Engineer: The target is the DUF6318 domain-containing protein from Nocardioides gansuensis.

Target sequence: MTWVRRTASALLALPLLALSACSGEKPEPIMPTESASSSPEASEPAPTPEPWEAKTDDGAVAFVRHWFDLLNVARLEGETEPLLGVSTKDCATCNNVAELAQRLHQPGGIYDSKPWQILQISSPTKYDPPAWQVAVRVLQPAARVKLPDEKKVHETARGRKTLAATFFWRGDQWKMHEVAPVE

Starting minibinder: MSEIEKMIDELKDEIRDLLKFVPPGNSDSKSLYSYLDELDELKAAGKFDEETLKKVERIYNKYEALYDFIIGA

A model of the two together, with the target as the first chain:
């Protein structure tokens, strides 16, 4: 048996079609117009906290979305400090992603990928001593990756994955501690 | 060389390639070295039968999960 695995994407075809069923439905315009926002404002509004700055279930979910946005910035742009700033020092995944992103953005490296996309995030499960965990379903994009000092290009296939994210509330902010595939 | 022994050698080469993407001391590095040790034991035992093939396939599945997570994250 050879390891004809993920690279062989069995792409199946095909079919069809074609149900370009046109539906002549059209949405309607909602609604009342309120316009009005041209009111001249003289005062500067108070700063609004970001959604992930609240110690609530909704804040926890918003933090996980924010962490994945920062993951994509690190992967695609090489800017790793924001991701690490919201991660614990012991987060193995966070440290691995940051180190690898820095290496791959050096001359001679290749990192050709699209952003990871979150498909779904569960409500948090809370533990004692305090920790929060969510399940995150993601669409992991295909990637082509080459280390600067090597010739071999590594590839991953596009696919759906379920991850478990475990994080803490420390120092009045969320910190990611572990992100790992489920089973 | 048997087909299973060739599969072991190829999987070891893939694992060594993946280790280049993992910082030293990382828990994933420890897992990958453990898989290399298991494959060495299977090769040294020299019993290239269906039971050995199933063990190699289990190691491959663990490696593949780590590969996708390490390279794709």
């Amino acid at each position: 048996m050879t390891w004809v695995r993920r690279t062989a994407s069995a792409l199946l075809a095909l079919p069809l079609l074609a149900l370009s069923a046109c539906s002549g439905e059209k949405p309607e315009p909602i609604m009342p117009t309120e316009s009005a926002s041209s009111s001249p404002e003289a005062s500067e509004p108070a700063p609004t906290p970001e959604p992930w700055e609240a110690k609530t279930d909704d804040g926890a979910v918003a933090f996980v979305r924010h962490w994945f946005d920062l993951l994509n910035v690190a992967r695609l742009e090489g800017e790793t400090e924001p991701l690490l700033g919201v991660s614990t020092k012991d987060c193995a995944t966070c440290n691995n992603v940051a180190e690898l992103a820095q290496r791959l953005h050096q001359p001679g490296g290749i990192y050709d990928s699209k952003p990871w996309q979150i498909l779904q995030i569960s409500s948090p499960t809370k533990y004692d001593p305090p920790a929060w965990q969510v399940a995150v379903r993601v669409l992991q994009p295909a990637a082509r990756v080459k280390l600067p000092d090597e010739k071999k290009v590594h590839e991953t296939a596009r696919g759906r994955k379920t991850l478990a994210a475990t994080f803490f509330w420390r120092g009045d902010q969320w910190k990611m501690h572990e992100v790992a595939p489920v089973e | 060389m048997s087909e299973i022994e060739k599969m072991i050698d190829e999987l070891k080469d893939e694992i060594r390639d993946l280790l280049k993407f993992v910082p030293p001391g990382n828990s994933d590095s420890k897992s990958l070295y453990s898989y290399l040790d298991e494959l060495d034991e299977l090769k040294a035992a020299g019993k290239f039968d269906e039971e050995t093939l199933k063990k190699v396939e289990r190691i491959y599945n663990k490696y593949e999960a780590l590969y996708d997570f390490i390279i794709g994250a």

Analyst: The structures and binding effects, however plausible, are all computed rather than measured.

Engineer: What does changing the binder's alanine 65 to glutamine do, in helix 3?

Analyst: Predicted binding is essentially unchanged. Alanine has no consistent partner, and glutamine only grazes the target's Pro181 and Glu183, apparently too lightly to matter.

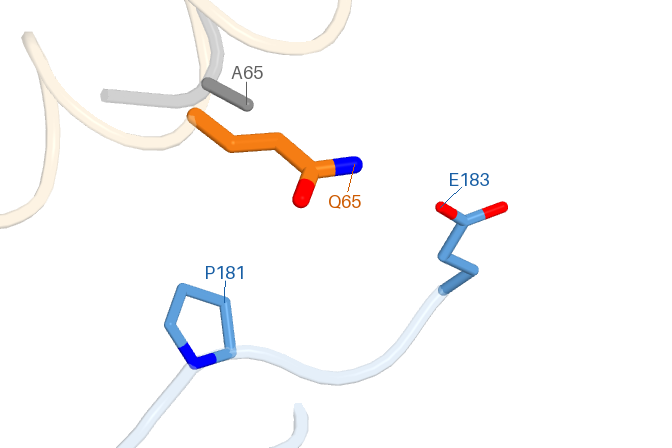
Alanine 65 to glutamine near Pro181 and Glu183, with the old side chain gray, the new one orange and target residues blue. Here and below, any dashes link polar atoms that lie close in one sampled model; the discussion ignores those that don't recur across predictions.

Engineer: And proline 23 to isoleucine, in the loop after helix 1?

Analyst: That candidate is predicted to bind far worse, so the baseline remains the starting design. Proline rests against the target's Asn96 and Glu99, while the isoleucine version cannot be placed reliably. Losing proline's rigidity might unsettle the loop, but that is a guess.

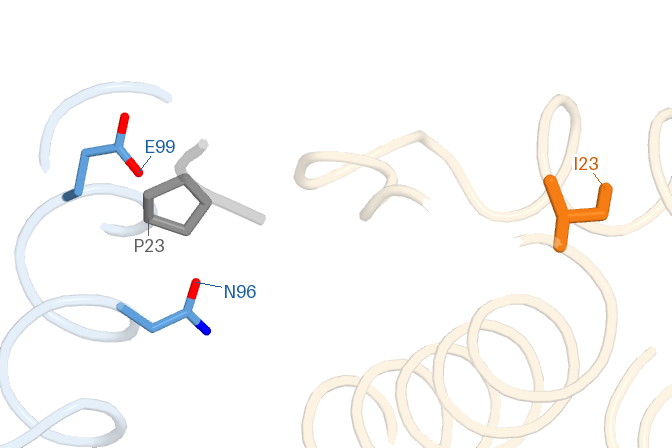
Proline 23 to isoleucine near Asn96 and Glu99, with the variant laid onto the earlier pose.

Engineer: What about tyrosine 67 to tryptophan, in helix 3?

Analyst: The replacement is computed to be unfavorable. Tyrosine hydrogen-bonds to the backbone of the target's Glu155 and lies against Thr156. The larger tryptophan ring may fit poorly along that strand, though its placement is too uncertain to tell.

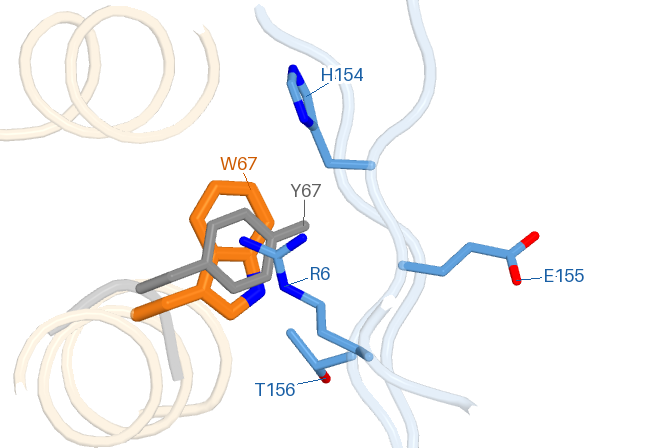
Tyrosine 67 to tryptophan, with Arg6, His154, Glu155 and Thr156.

Engineer: In the same helix, glutamate 64 to tyrosine?

Analyst: It comes out neutral in the prediction. A salt bridge with the target's Arg6 gives way to tyrosine leaning on that arginine. The binder's Glu14 now pairs with Arg6, which may compensate.

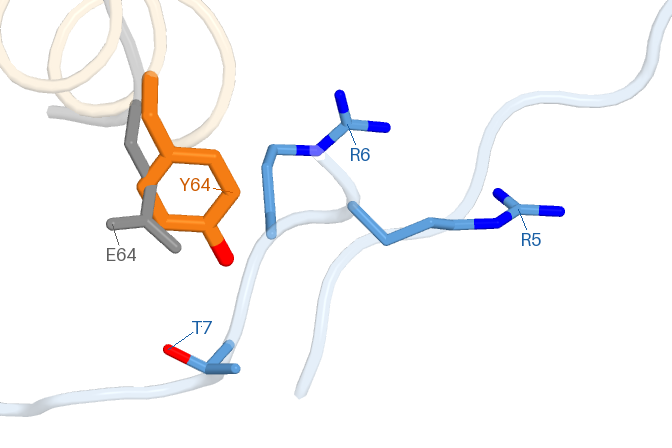
Glutamate 64 to tyrosine, with Arg5, Arg6 and Thr7.

Engineer: And glutamate 64 to glutamine?

Analyst: Computed binding holds level. Glutamine gives up the Arg6 bridge and merely brushes the target's Arg5, while the binder's Asn26 and Asp28 gain hydrogen bonds to the target's Asn96. Both replacements suggest the charge at 64 is dispensable.

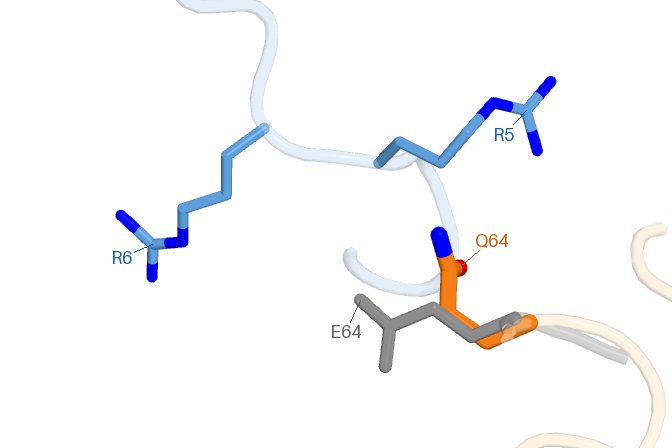
Glutamate 64 to glutamine beside Arg5 and Arg6.

Engineer: How does leucine 11 to methionine fare, in helix 1?

Analyst: No real difference is predicted. Leucine sits against the target's Trp3, whereas methionine, also sizeable and nonpolar, keeps no lasting contact. That particular contact seems nonessential.

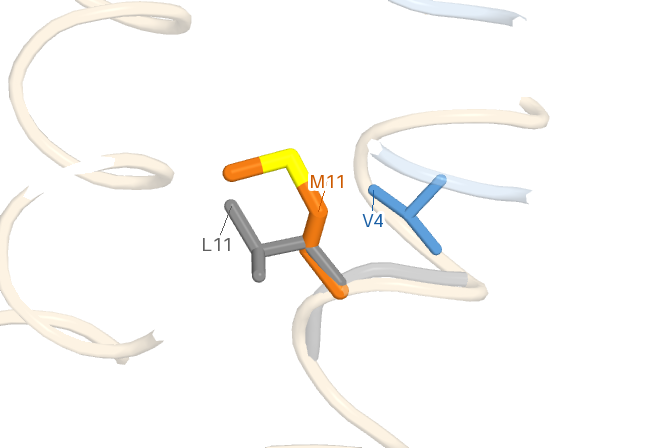
Leucine 11 to methionine near Val4, with the old binder laid onto the new pose.

Engineer: Further along that helix, glutamate 14 to lysine?

Analyst: The charge reversal is computed to be neutral. The salt bridge to the target's Arg5 disappears, lysine finds no regular partner, and the binder's Asp17 approaches the target's similarly charged Glu150. The contacts don't explain why this costs so little.

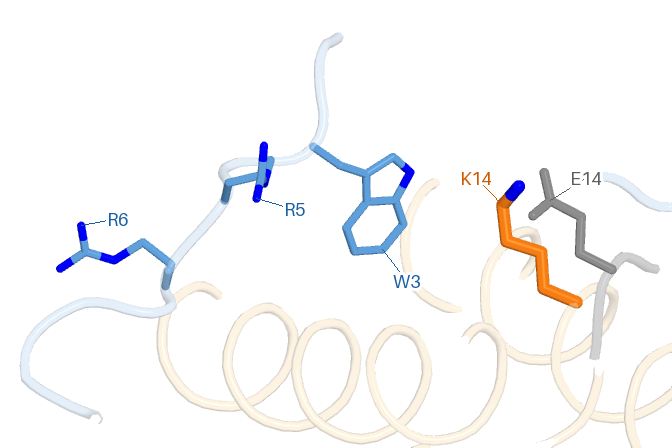
Glutamate 14 to lysine, with Trp3, Arg5 and Arg6.

Engineer: What happens with tyrosine 67 to arginine?

Analyst: This candidate is predicted to match the baseline. Arginine retains neither the bond to the target's Glu155 nor the contact with Thr156. Losing those therefore seems insufficient to explain tryptophan's result; a flexible side chain may simply be easier to accommodate than a bulky ring.

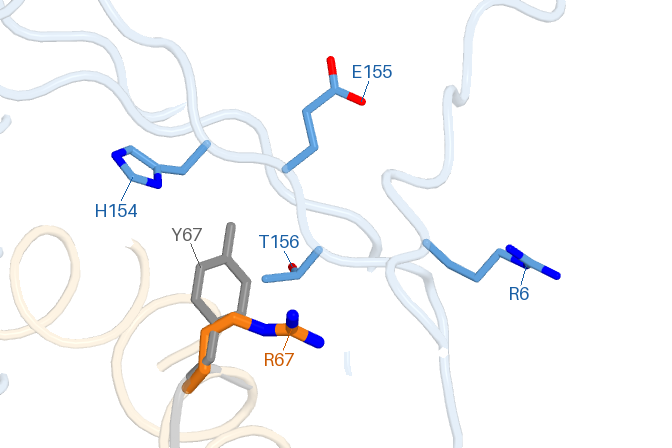
Tyrosine 67 to arginine, with Arg6, His154, Glu155 and Thr156.

Engineer: And aspartate 28 to leucine, in helix 2?

Analyst: It is predicted to bind better and becomes the baseline. Aspartate has no dependable contact, but leucine settles against the target's Asn96, which the binder's Pro23 leaves. The binder's Tyr67 also gains contact with the target's His154. Leucine plausibly covers this helix surface without the cost of stripping water from a charge.

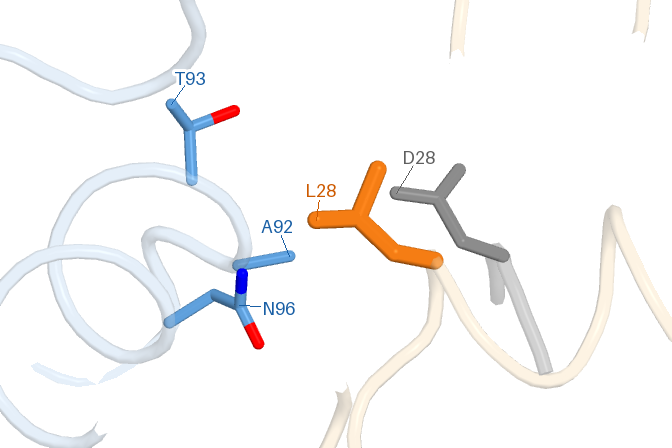
Aspartate 28 to leucine, with Ala92, Thr93 and Asn96.

Engineer: With Leu28 in place, what about asparagine 26 to methionine, in the preceding loop?

Analyst: That is computed to be strongly unfavorable. In the baseline, asparagine touches the target's Ala92 and hydrogen-bonds to its backbone. Methionine's side chain cannot supply that bond and lies against Asn95 instead. The binder's Tyr67 also loses His154, and a new backbone bond from its Met7 to the target's Trp3 apparently cannot compensate.

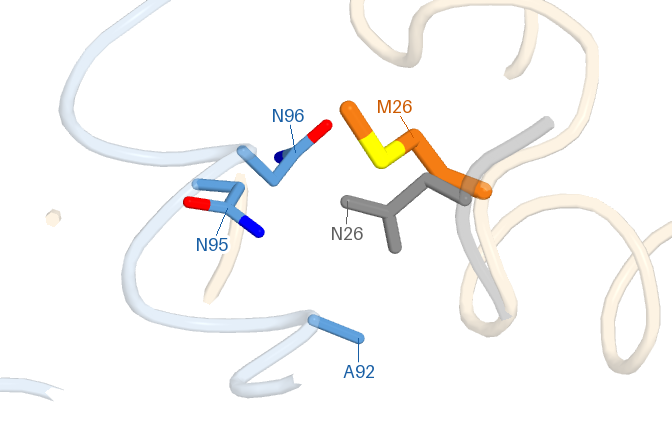
Asparagine 26 to methionine, with Ala92, Asn95 and Asn96.

Engineer: And asparagine 26 to arginine?

Analyst: It too is predicted to bind much worse. Arginine reaches the target's Asn95 and forms a salt bridge with Glu99, but abandons Ala92. Both longer side chains lose that backbone bond, suggesting that asparagine's short polar reach helps anchor the loop.

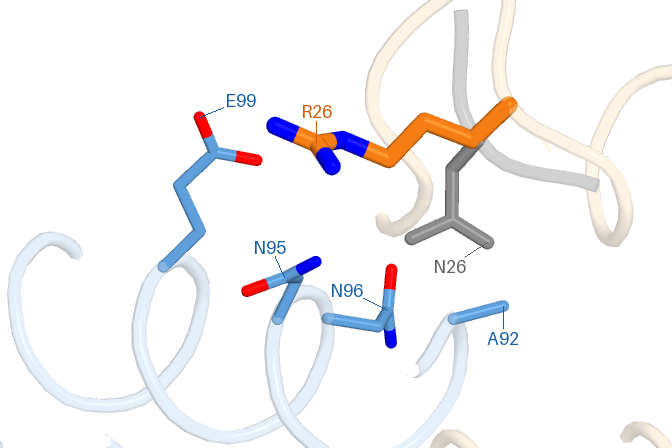
Asparagine 26 to arginine, with Ala92, Asn95, Asn96 and Glu99.

Engineer: What does proline 23 to isoleucine do on this baseline?

Analyst: Here it is computed to be favorable, and it is carried forward. Proline touches only the target's Glu99; isoleucine spans Asn95, Asn96 and Glu99 and makes a backbone hydrogen bond to Asn96. The binder's Phe21 also bonds to Asn96, while Leu28 and Tyr67 add contacts with the target's Thr93 and Glu155, respectively. Only Leu28 distinguishes this candidate from the earlier isoleucine one, so it may steady the region enough for a less rigid loop to settle.

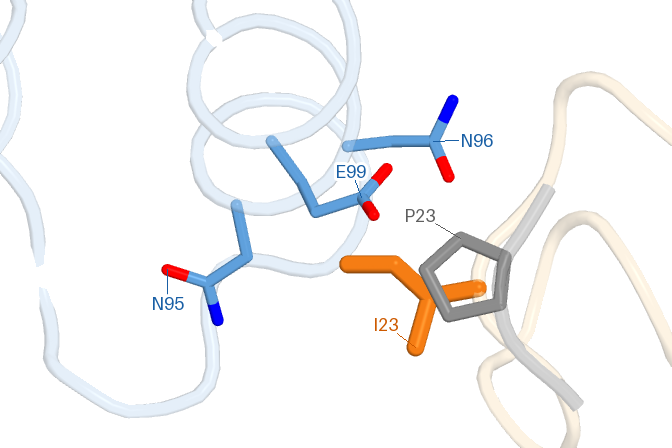
Proline 23 to isoleucine beside Asn95, Asn96 and Glu99, with the old binder laid onto the new pose.

Engineer: Back in helix 1, leucine 11 to serine?

Analyst: This candidate is predicted to bind worse. Leucine's contact with the target's Trp3 shrinks to serine skimming Trp3 and Val4. The binder's Val56 loses Trp3 too, and Tyr67 loses its Glu155 backbone bond, although new hydrogen bonds appear. Since methionine is tolerated, nonpolar bulk here may matter for supporting the surrounding structure.

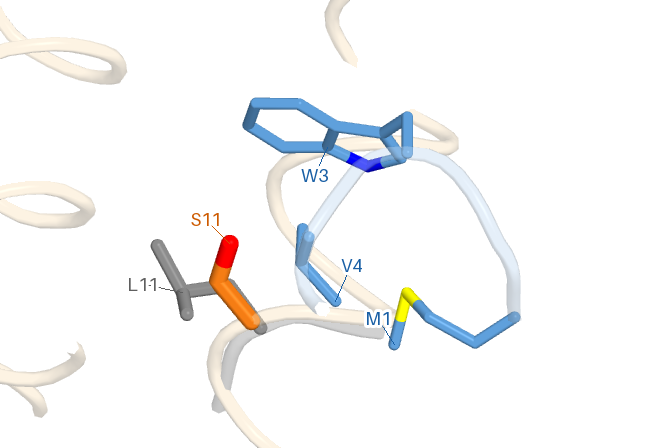
Leucine 11 to serine, with Met1, Trp3 and Val4.

Engineer: And asparagine 61 to phenylalanine, in helix 3?

Analyst: Predicted binding hardly moves. Neither side chain engages the target consistently, so the ring seems to have nothing to cover. The binder's Glu14, Tyr63 and Tyr67 gain contacts with the target's Arg5, without evident benefit.

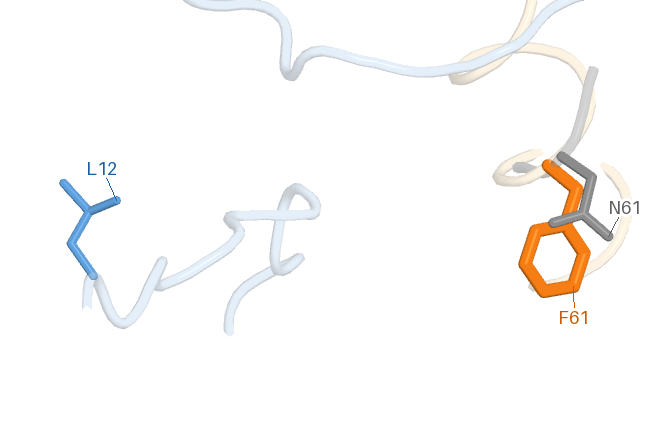
Asparagine 61 to phenylalanine, shown with Leu12.

Engineer: What about aspartate 17 to isoleucine, in helix 1?

Analyst: The computed effect is negligible. A salt bridge with the target's Lys152 becomes a glancing touch on His154, and the binder's Lys20, Tyr67 and Ile71 each lose some packing. This bridge, too, appears expendable.

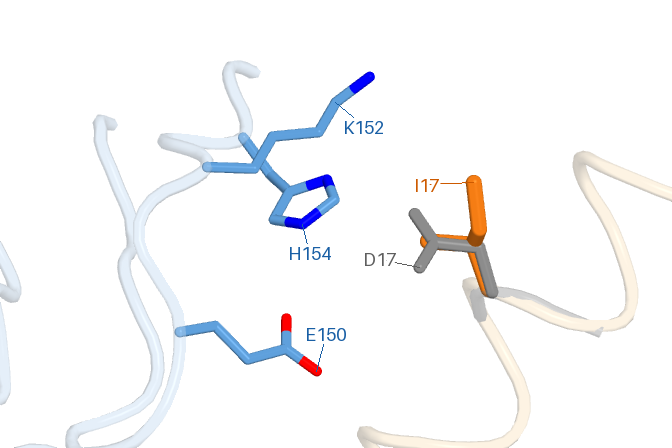
Aspartate 17 to isoleucine, with Glu150, Lys152 and His154.

Engineer: In the loop, isoleucine 23 to arginine?

Analyst: The replacement is computed to be unfavorable. Arginine keeps the backbone bond to the target's Asn96 and pairs with Glu99, but loses isoleucine's close fit across that helix. The binder's Asn26 switches its hydrogen bond from Ala92 to Asn96, and its Phe69 loses the target's Trp116. Shape seems to matter more here than charge pairing.

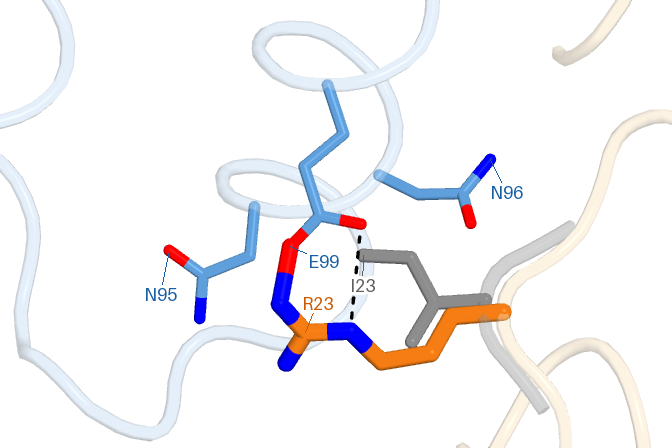
Isoleucine 23 to arginine, with Asn95, Asn96 and Glu99.

Engineer: And alanine 73 to isoleucine, at the binder's C-terminus?

Analyst: It is predicted to bind comparably, so the baseline stays. Both residues touch the target's Trp116 and bond through their backbone to Arg75. Isoleucine also reaches Leu71 and Val97, but the binder's Leu28, Ala65 and Tyr67 each lose a contact, perhaps offsetting the gains.

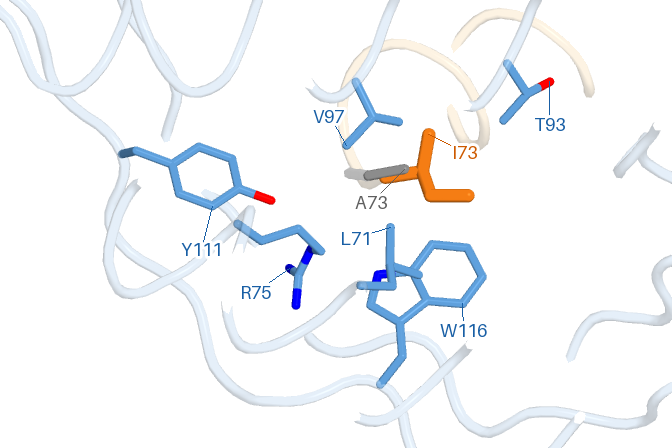
Alanine 73 to isoleucine, with Leu71, Arg75, Thr93, Val97, Tyr111 and Trp116.

Engineer: Which design comes out best overall?

Analyst: The one combining aspartate 28 to leucine with proline 23 to isoleucine. It is predicted to bind far better than the start, with a confidently modelled interface.

Final sequence: MSEIEKMIDELKDEIRDLLKFVIPGNSLSKSLYSYLDELDELKAAGKFDEETLKKVERIYNKYEALYDFIIGA

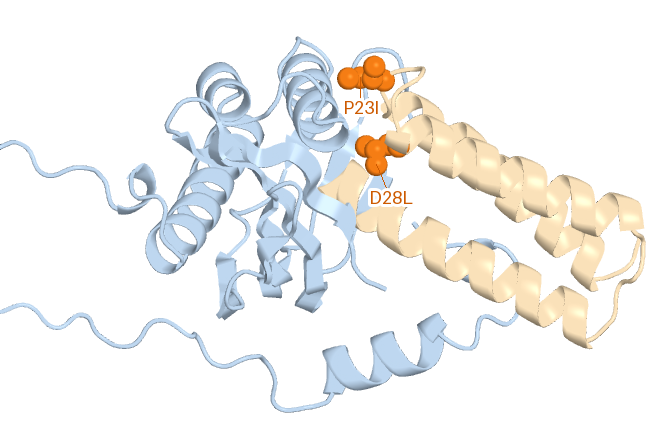
The final complex, with the target pale blue, the binder pale orange and the changed side chains as orange spheres.

Engineer: What does this target want from a binder?

Analyst: The predictions favor a close fit along the target's helix from Ala92 to Glu99: nonpolar leucine at binder position 28, branched isoleucine at 23 provided Leu28 is present, and short, polar asparagine at 26 bonding to Ala92's backbone. They also favor a sizeable nonpolar residue at 11, near the target's Trp3.

The modelled interface further rests on the binder's Phe21 against Leu100, Leu147 and His154, its Phe69 against Trp116, Leu163, Val179 and Pro181, and its Ile71 against Val145. Binder residues Lys20 and Asp68 supply salt bridges, and Gly72 supplies backbone bonds. None of these is varied, so their importance is inferred from contacts alone.

Salt bridges from binder positions 14, 17 and 64 look individually optional. The predictions argue against serine at 11, tryptophan at 67, long side chains at 26, and trading the loop's fit for an arginine paired with the target's Glu99.